Nanobody variants against a Streptomyces anti-sigma factor antagonist

The target was an anti-sigma factor antagonist from Streptomyces, and the site was a mostly helical patch on its surface. The binder was a 122-residue nanobody.

Target sequence: MADTPSPGRHGRQSEQTRHGRLSVVRSAVDGVRVVALHGEIDHAVKDEFHQALIPEDGTPPPRTVVDLSDVTFMDSSGINVFIAAHHTVKEAAGWLRIAAPSESVLRVIQLIGLDAVIPCHPTLEQARTA

Starting nanobody: EVQLVESGGRLVRTGGSLRLSCAASGFTFSIAMMGWFRQAPGKEREVVAAINSNGGPTWHADSVKGRFTISRDNAKNTVYLQMNSLKPEDTAVYYCAAIEINLRRGNLQEYWGQGTQVTVSS

This is the structural model for those sequences.
Amino acid sequence: MADTPSPGRHGRQSEQTRHGRLSVVRSAVDGVRVVALHGEIDHAVKDEFHQALIPEDGTPPPRTVVDLSDVTFMDSSGINVFIAAHHTVKEAAGWLRIAAPSESVLRVIQLIGLDAVIPCHPTLEQARTA
Amino acid sequence: EVQLVESGGRLVRTGGSLRLSCAASGFTFSIAMMGWFRQAPGKEREVVAAINSNGGPTWHADSVKGRFTISRDNAKNTVYLQMNSLKPEDTAVYYCAAIEINLRRGNLQEYWGQGTQVTVSS
């Protein structure tokens, strides 16, 4: 594998975010926007999280998968952001899907019924192609 | 006014059984997801079980799976928790919760009962 590491041990922003900082990585595959999140989703990051889920302009109907595989905690602030983003994306004739929540995050999602509103899939690939 | 009133909590011995009930009013019960939570002294409140609005899939915490069963009766606006094989670590105040997702407003509404004490003695 050509990923021979040098000692670039700088997971800089994400390693520094033990104080609730959220890292967001954006990409796109076949017209589907992928928003990958790392860390904890709580009140301190709710505005950053919300902005990551919402397209900035009047682009074509937004098709978004939110990858939660590296999210270690989510509270009601995060659930409210998902509900608000779903509302906005739906009005723009788009969709929002959740991929790969951990067991603990999935429990919160299922307790509140968010999965009856926003489809949840065990893997990113399943969410992208659903 | 939304009201959730739990009942049935009492002292029971290890290995015993107990059924908790939660009577709900002031909202449309049939569209709300219902849950049971518990809080032991000095610990954070934790989810015990949850049930979809239509009595479909249920969820139980691993610590109670196989021992506790959530159910609901939409005609009576009541949710239940059947608790079998009780252990001292099940001692807690048990809370009923209702969760409404308001899709038109894009927000979440949570309602909580006042709790019922369950004590499991050795």
């Amino acid at each position: 594998m050509a990923d021979t590491p040098s000692p670039g041990r700088h997971g800089r922003q994400s390693e520094q975010t033990r104080h609730g900082r959220l890292s967001v990585v954006r990409s796109a595959v076949d017209g589907v926007r992928v928003v990958a999140l790392h860390g904890e989703i709580d009140h301190a990051v709710k505005d950053e999280f919300h902005q990551a889920l919402i397209p900035e302009d009047g682009t074509p109907p937004p098709r978004t998968v939110v990858d939660l595989s590296d999210v270690t905690f989510m509270d009601s602030s995060g659930i409210n952001v998902f509900i608000a983003a779903h509302h906005t994306v739906k009005e723009a004739a788009g969709w929002l899907r959740i991929a790969a929540p951990s067991e603990s995050v999935l429990r919160v999602i299922q307790l509140i019924g968010l999965d009856a509103v926003i489809p949840c899939h065990p893997t990113l690939e399943q969410a992208r192609t659903a | 006014e939304v009201q959730l009133v739990e009942s049935g909590g009492r002292l029971v011995r290890t290995g015993g059984s107990l059924r908790l009930s939660c009577a709900a009013s002031g909202f449309t019960f049939s569209i709300a997801m219902m849950g049971w939570f518990r809080q032991a002294p000095g610990k954070e409140r934790e989810v015990v079980a949850a049930i979809n609005s239509n009595g479909g899939p249920t969820w139980h915490a691993d610590s109670v799976k196989g021992r506790f069963t959530i159910s609901r009766d939409n005609a009576k606006n009541t949710v239940y928790l059947q608790m079998n094989s009780l252990k001292p670590e099940d001692t807690a105040v048990y809370y009923c919760a209702a969760i409404e997702i308001n899709l038109r407003r894009g927000n979440l509404q949570e309602y909580w009962g006042q709790g019922t004490q369950v004590t499991v003695s050795s």

Every gain, loss and tie described here was estimated by computation, as was every structure, and none was measured. Numbering is sequential along each chain and follows no antibody scheme. Each step made one mutation in the template, meaning the best nanobody so far.

The first step was p.Leu108Val in CDR3. The starting nanobody had no reliable pose on the target, so Leu108 had no assignable contacts. The mutation came out behind in the prediction, and leucine stayed. The valine variant could not be placed either, leaving no contacts to explain the difference.

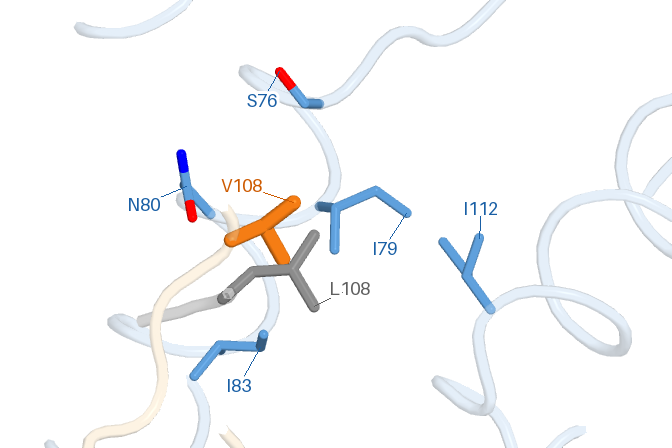
The p.Leu108Val site with target Ser76, Ile79, Asn80, Ile83 and Ile112, showing the old side chain in gray, the new one in orange and target residues in blue. In every panel, a dashed line is a polar contact in that particular model; some don't hold up in repeat predictions, and the text doesn't count them.

In CDR2, p.Pro57Arg replaced a proline whose contacts were likewise undefined. This was computed to be strongly favorable, and the variant became the template. Arg57 lay against target Gln110 and hydrogen-bonded to it. A long hydrogen-bond donor probably suited that polar amide, although freeing the backbone from the proline ring may also have helped.

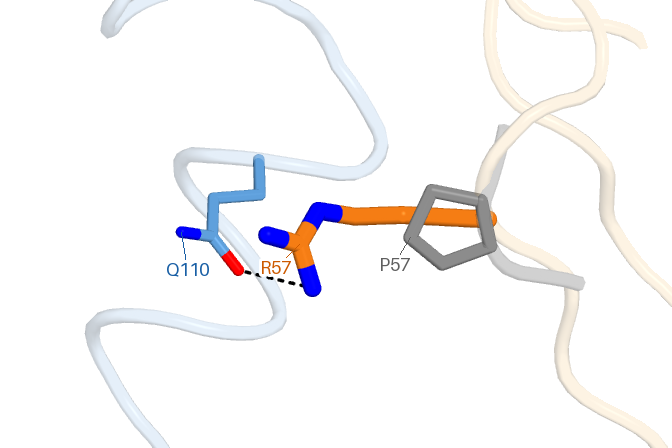
The p.Pro57Arg site with target Gln110.

Next came p.Gly106Pro in CDR3, where the glycine only grazed target Asn80, Ile83, Ala84 and His87. The variant came out far behind in the prediction and was dropped. It had no dependable pose, perhaps because proline restricts backbone angles and lacks an amide hydrogen to donate.

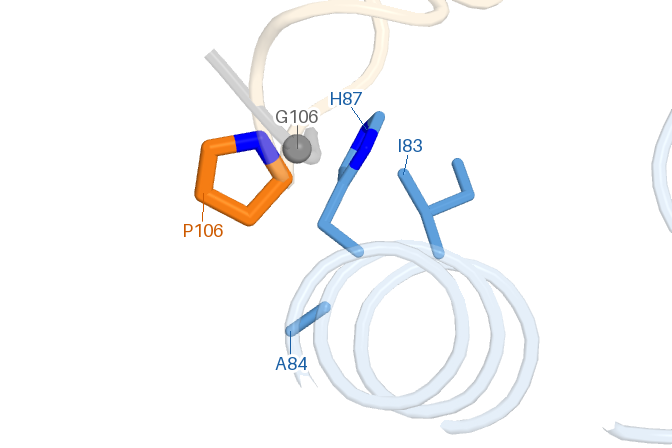
The p.Gly106Pro site with target Ile83, Ala84 and His87.

The mutation p.Ile99Phe changed a CDR3 residue that rested on target Ile112. In the prediction it came out far ahead, so Phe99 joined Arg57 in the template. The phenylalanine still met Ile112, and nanobody Ile101 now did too. The larger side chain may have both covered this hydrophobic spot and settled the neighboring loop against it.

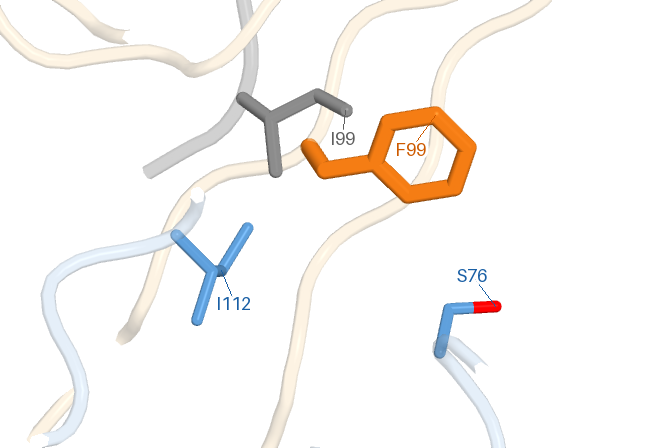
The p.Ile99Phe site with target Ser76 and Ile112.

With p.Leu108Ile, the series returned to CDR3 Leu108, which now nestled among target Ser76, Ile79, Asn80, Ile83 and Ile112, its backbone hydrogen-bonded to Asn80. The swap was computed to be strongly unfavorable and was not kept. The nanobody could no longer be placed with confidence. Since the two residues are isomers, shape was the likely problem: isoleucine, like valine, branches right beside the backbone.

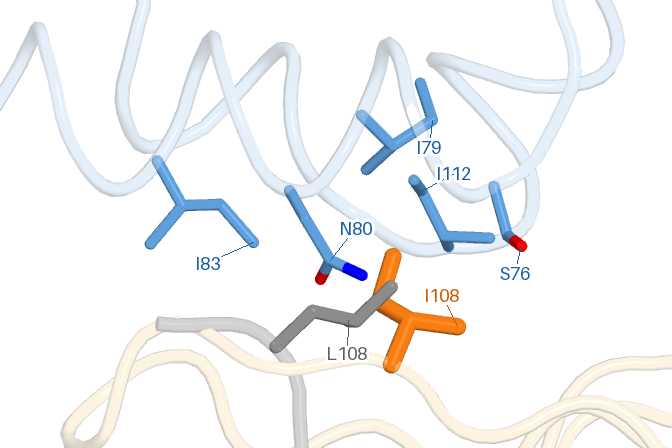
The p.Leu108Ile site with target Ser76, Ile79, Asn80, Ile83 and Ile112.

Back in CDR2, p.Asn52Ser shortened a side chain that leaned on target Leu111. The variant came out about level in the prediction, and the template kept asparagine. Serine also reached Leu111, suggesting that this contact did not require the amide.

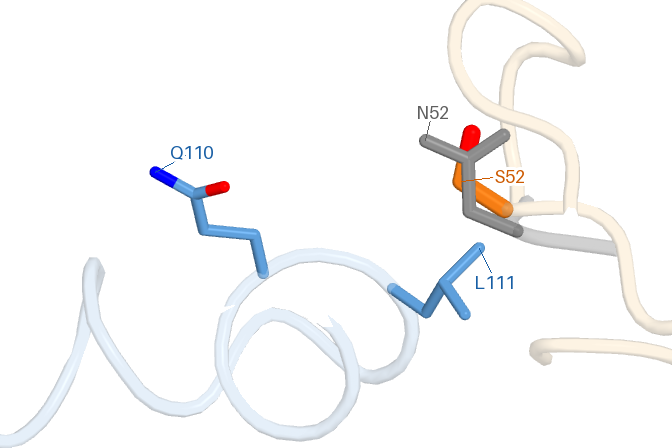
The p.Asn52Ser site with target Gln110 and Leu111.

The charge reversal p.Arg104Glu affected a CDR3 residue whose backbone hydrogen-bonded to target His87. It was computed to be roughly neutral, so arginine remained. Glu104 made the same bond, and the charge presumably mattered little because the main chain supplied the contact.

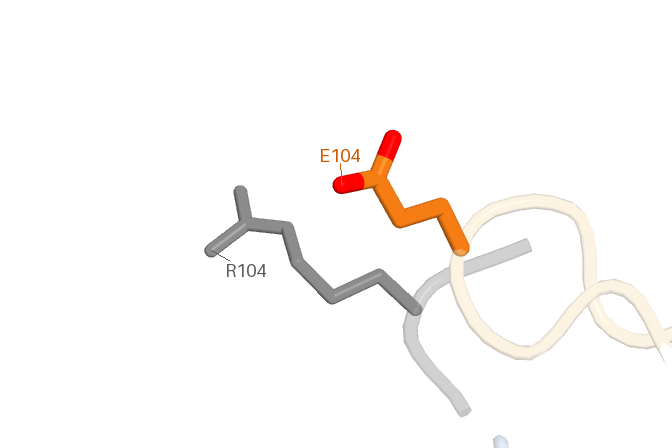
The p.Arg104Glu site, with no target residue near enough to be drawn.

Then p.Gly106Phe put a ring on CDR3 Gly106, which in this template shared a backbone-to-backbone hydrogen bond with target Ala84. The prediction was essentially a tie, and glycine stayed. Phe106 lay against target His87, but the Ala84 bond was gone, as was the bond from nanobody Arg104 to His87. New packing may have offset those losses, which would make bulk an unlikely reason for the earlier proline result.

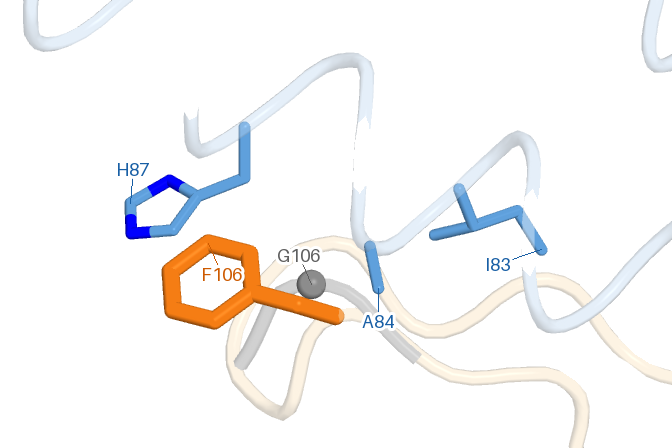
The p.Gly106Phe site with target Ile83, Ala84 and His87.

One position along, p.Asn107Trp replaced an asparagine in light contact with target Asn80 and Ile83. This variant came out far behind in the prediction and was set aside. No trustworthy pose remained. Tryptophan may have been too large so close to the target helix, or the asparagine may have supported the loop's shape.

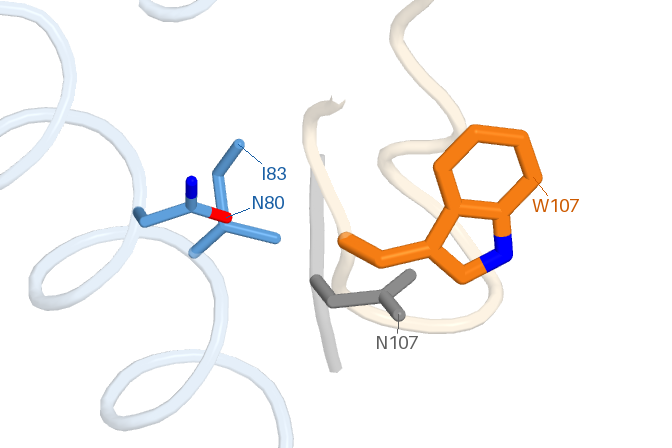
The p.Asn107Trp site with target Asn80 and Ile83.

Near the end of CDR3, p.Glu110His altered a glutamate that just brushed target Ser76. The mutation was computed to be highly unfavorable, leaving the template unchanged. Histidine made no consistent contact with the target. A carboxylate can accept a hydrogen bond from serine, but so faint a contact did not explain so large a loss.

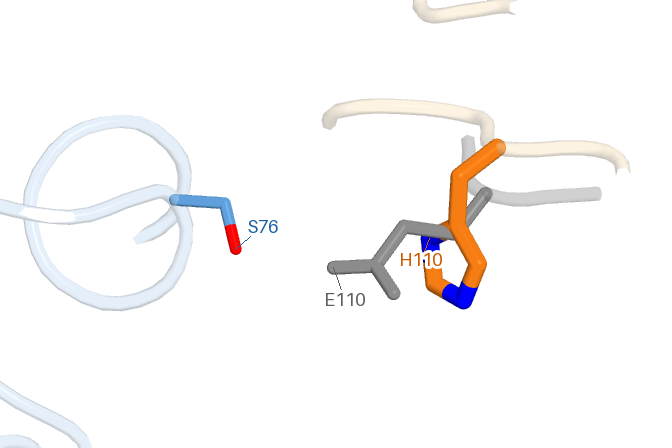
The p.Glu110His site with target Ser76.

In CDR1, p.Met33Leu exchanged a methionine that lay across target Leu111 and Ile112. Leucine came out far behind in the prediction and was not carried forward. The complex lost its well-defined arrangement, possibly because a branched side chain could not bend out of the way as methionine could.

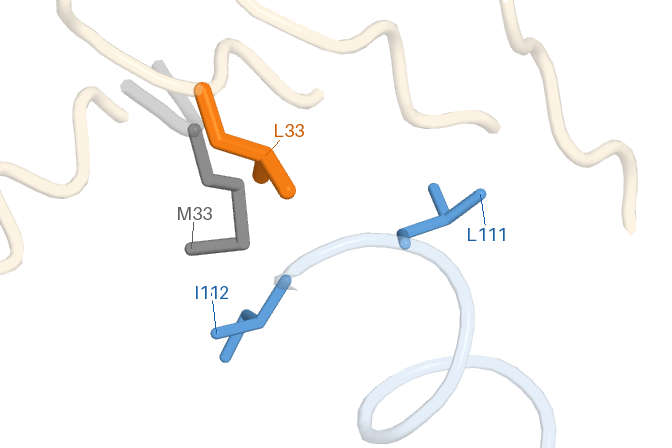
The p.Met33Leu site with target Leu111 and Ile112.

The following step, p.Phe99Met, removed the CDR3 ring that sat against target Ile112. Its computed effect was about neutral, and phenylalanine was retained. Met99 touched both Ser76 and Ile112 of the target, so a sizable hydrophobic side chain seemed sufficient, aromatic or not.

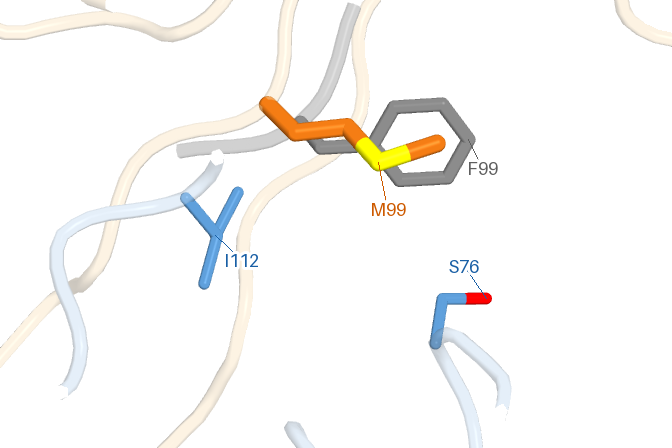
The p.Phe99Met site with target Ser76 and Ile112.

With p.Met33Ala, the CDR1 methionine contacting target Leu111 and Ile112 was cut back to a methyl group. This was computed to be favorable, and Ala33 entered the template. Alanine kept only the Ile112 contact, while nanobody Ile101 gained one with Gly113 in a target loop. Less bulk may have let the surfaces fit more closely, which would agree with leucine having crowded the same spot.

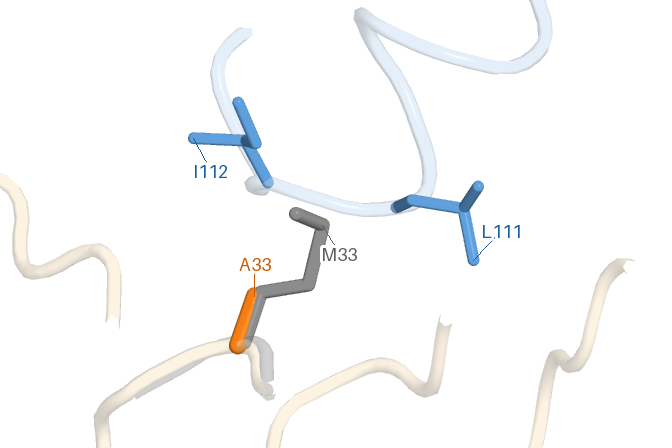
The p.Met33Ala site with target Leu111 and Ile112.

On that template, p.Phe99Thr replaced the CDR3 phenylalanine, which now rested on target Ser76. The variant came out far behind in the prediction and was discarded. Thr99 touched target Ile112, but nanobody Ile101 lost its contact with target Gly113. Threonine, like the original isoleucine, is shorter and beta-branched, and probably braced the loop less well than phenylalanine or methionine.

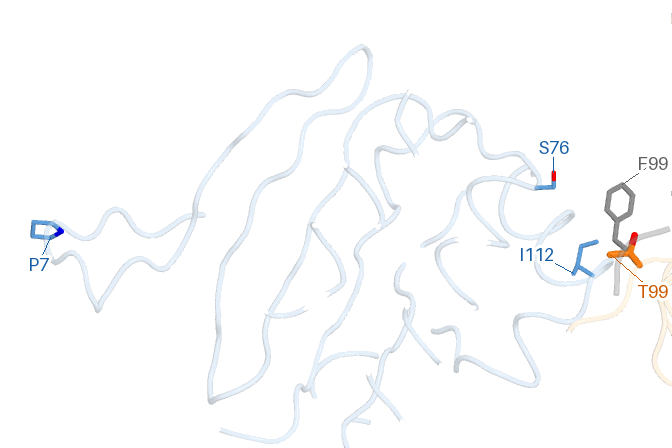
The p.Phe99Thr site with target Pro7, Ser76 and Ile112.

The mutation p.Leu108Asn put a polar residue in place of the CDR3 leucine, still surrounded by target Ser76, Ile79, Asn80, Ile83 and Ile112 and bonded through its backbone to Asn80. It was computed to be strongly unfavorable, and leucine stayed. The variant had no convincing pose. Asparagine roughly matches leucine in outline, so the likely cost was burying an amide among isoleucines.

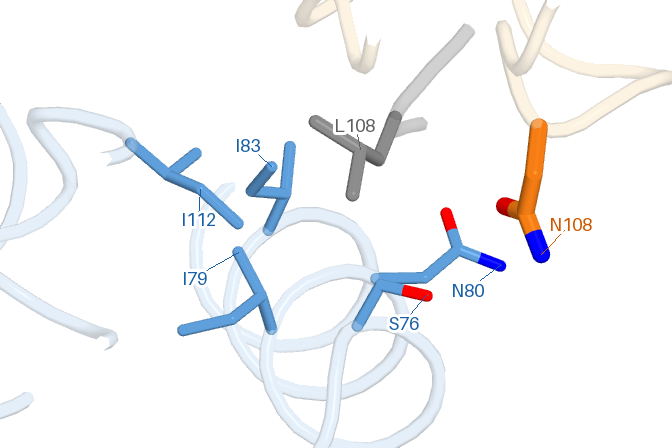
The p.Leu108Asn site with target Ser76, Ile79, Asn80, Ile83 and Ile112.

The best design overall carried p.Met33Ala, p.Pro57Arg and p.Ile99Phe. It came out far ahead of the starting nanobody in the prediction, with a confidently modelled interface.

Final nanobody: EVQLVESGGRLVRTGGSLRLSCAASGFTFSIAAMGWFRQAPGKEREVVAAINSNGGRTWHADSVKGRFTISRDNAKNTVYLQMNSLKPEDTAVYYCAAFEINLRRGNLQEYWGQGTQVTVSS

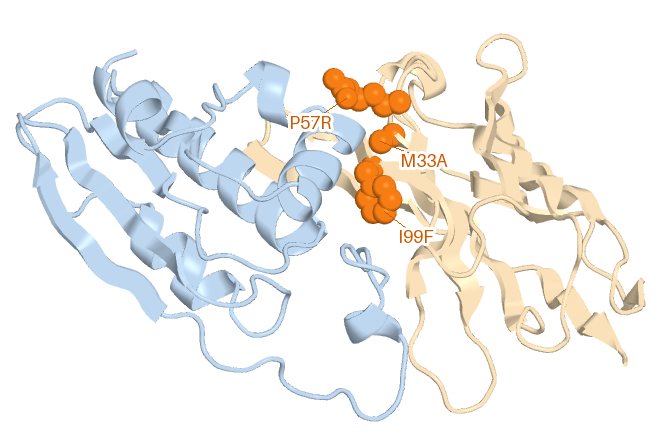
The whole final complex, with the target in pale blue, the nanobody in pale orange and the side chains that differ from the start as orange spheres.

For this target, the predictions favored a hydrophobic center with hydrogen bonds around it. On the nanobody, that meant leucine at 108 against target Ile79, Ile83 and Ile112, phenylalanine or methionine at 99, and a small alanine at 33 against target Ile112. The favored polar residues were Arg57 and Glu110, hydrogen-bonded in the final model to target Gln110 and Ser76 respectively. The CDR3 backbone at 104, 106 and 108 added bonds to target His87, Ala84 and Asn80.

Nanobody Trp59 covered target Arg107 and Leu111, Ile101 met target Ile83, Ile112, Gly113 and Val117, and Leu103 also reached Val117, but alternatives to these three were not tested. The predictions tolerated serine at nanobody position 52, glutamate at 104 and phenylalanine at 106. They disfavored beta-branched residues at 99 and 108, asparagine at 108, leucine at 33, proline at 57 or 106, tryptophan at 107 and histidine at 110.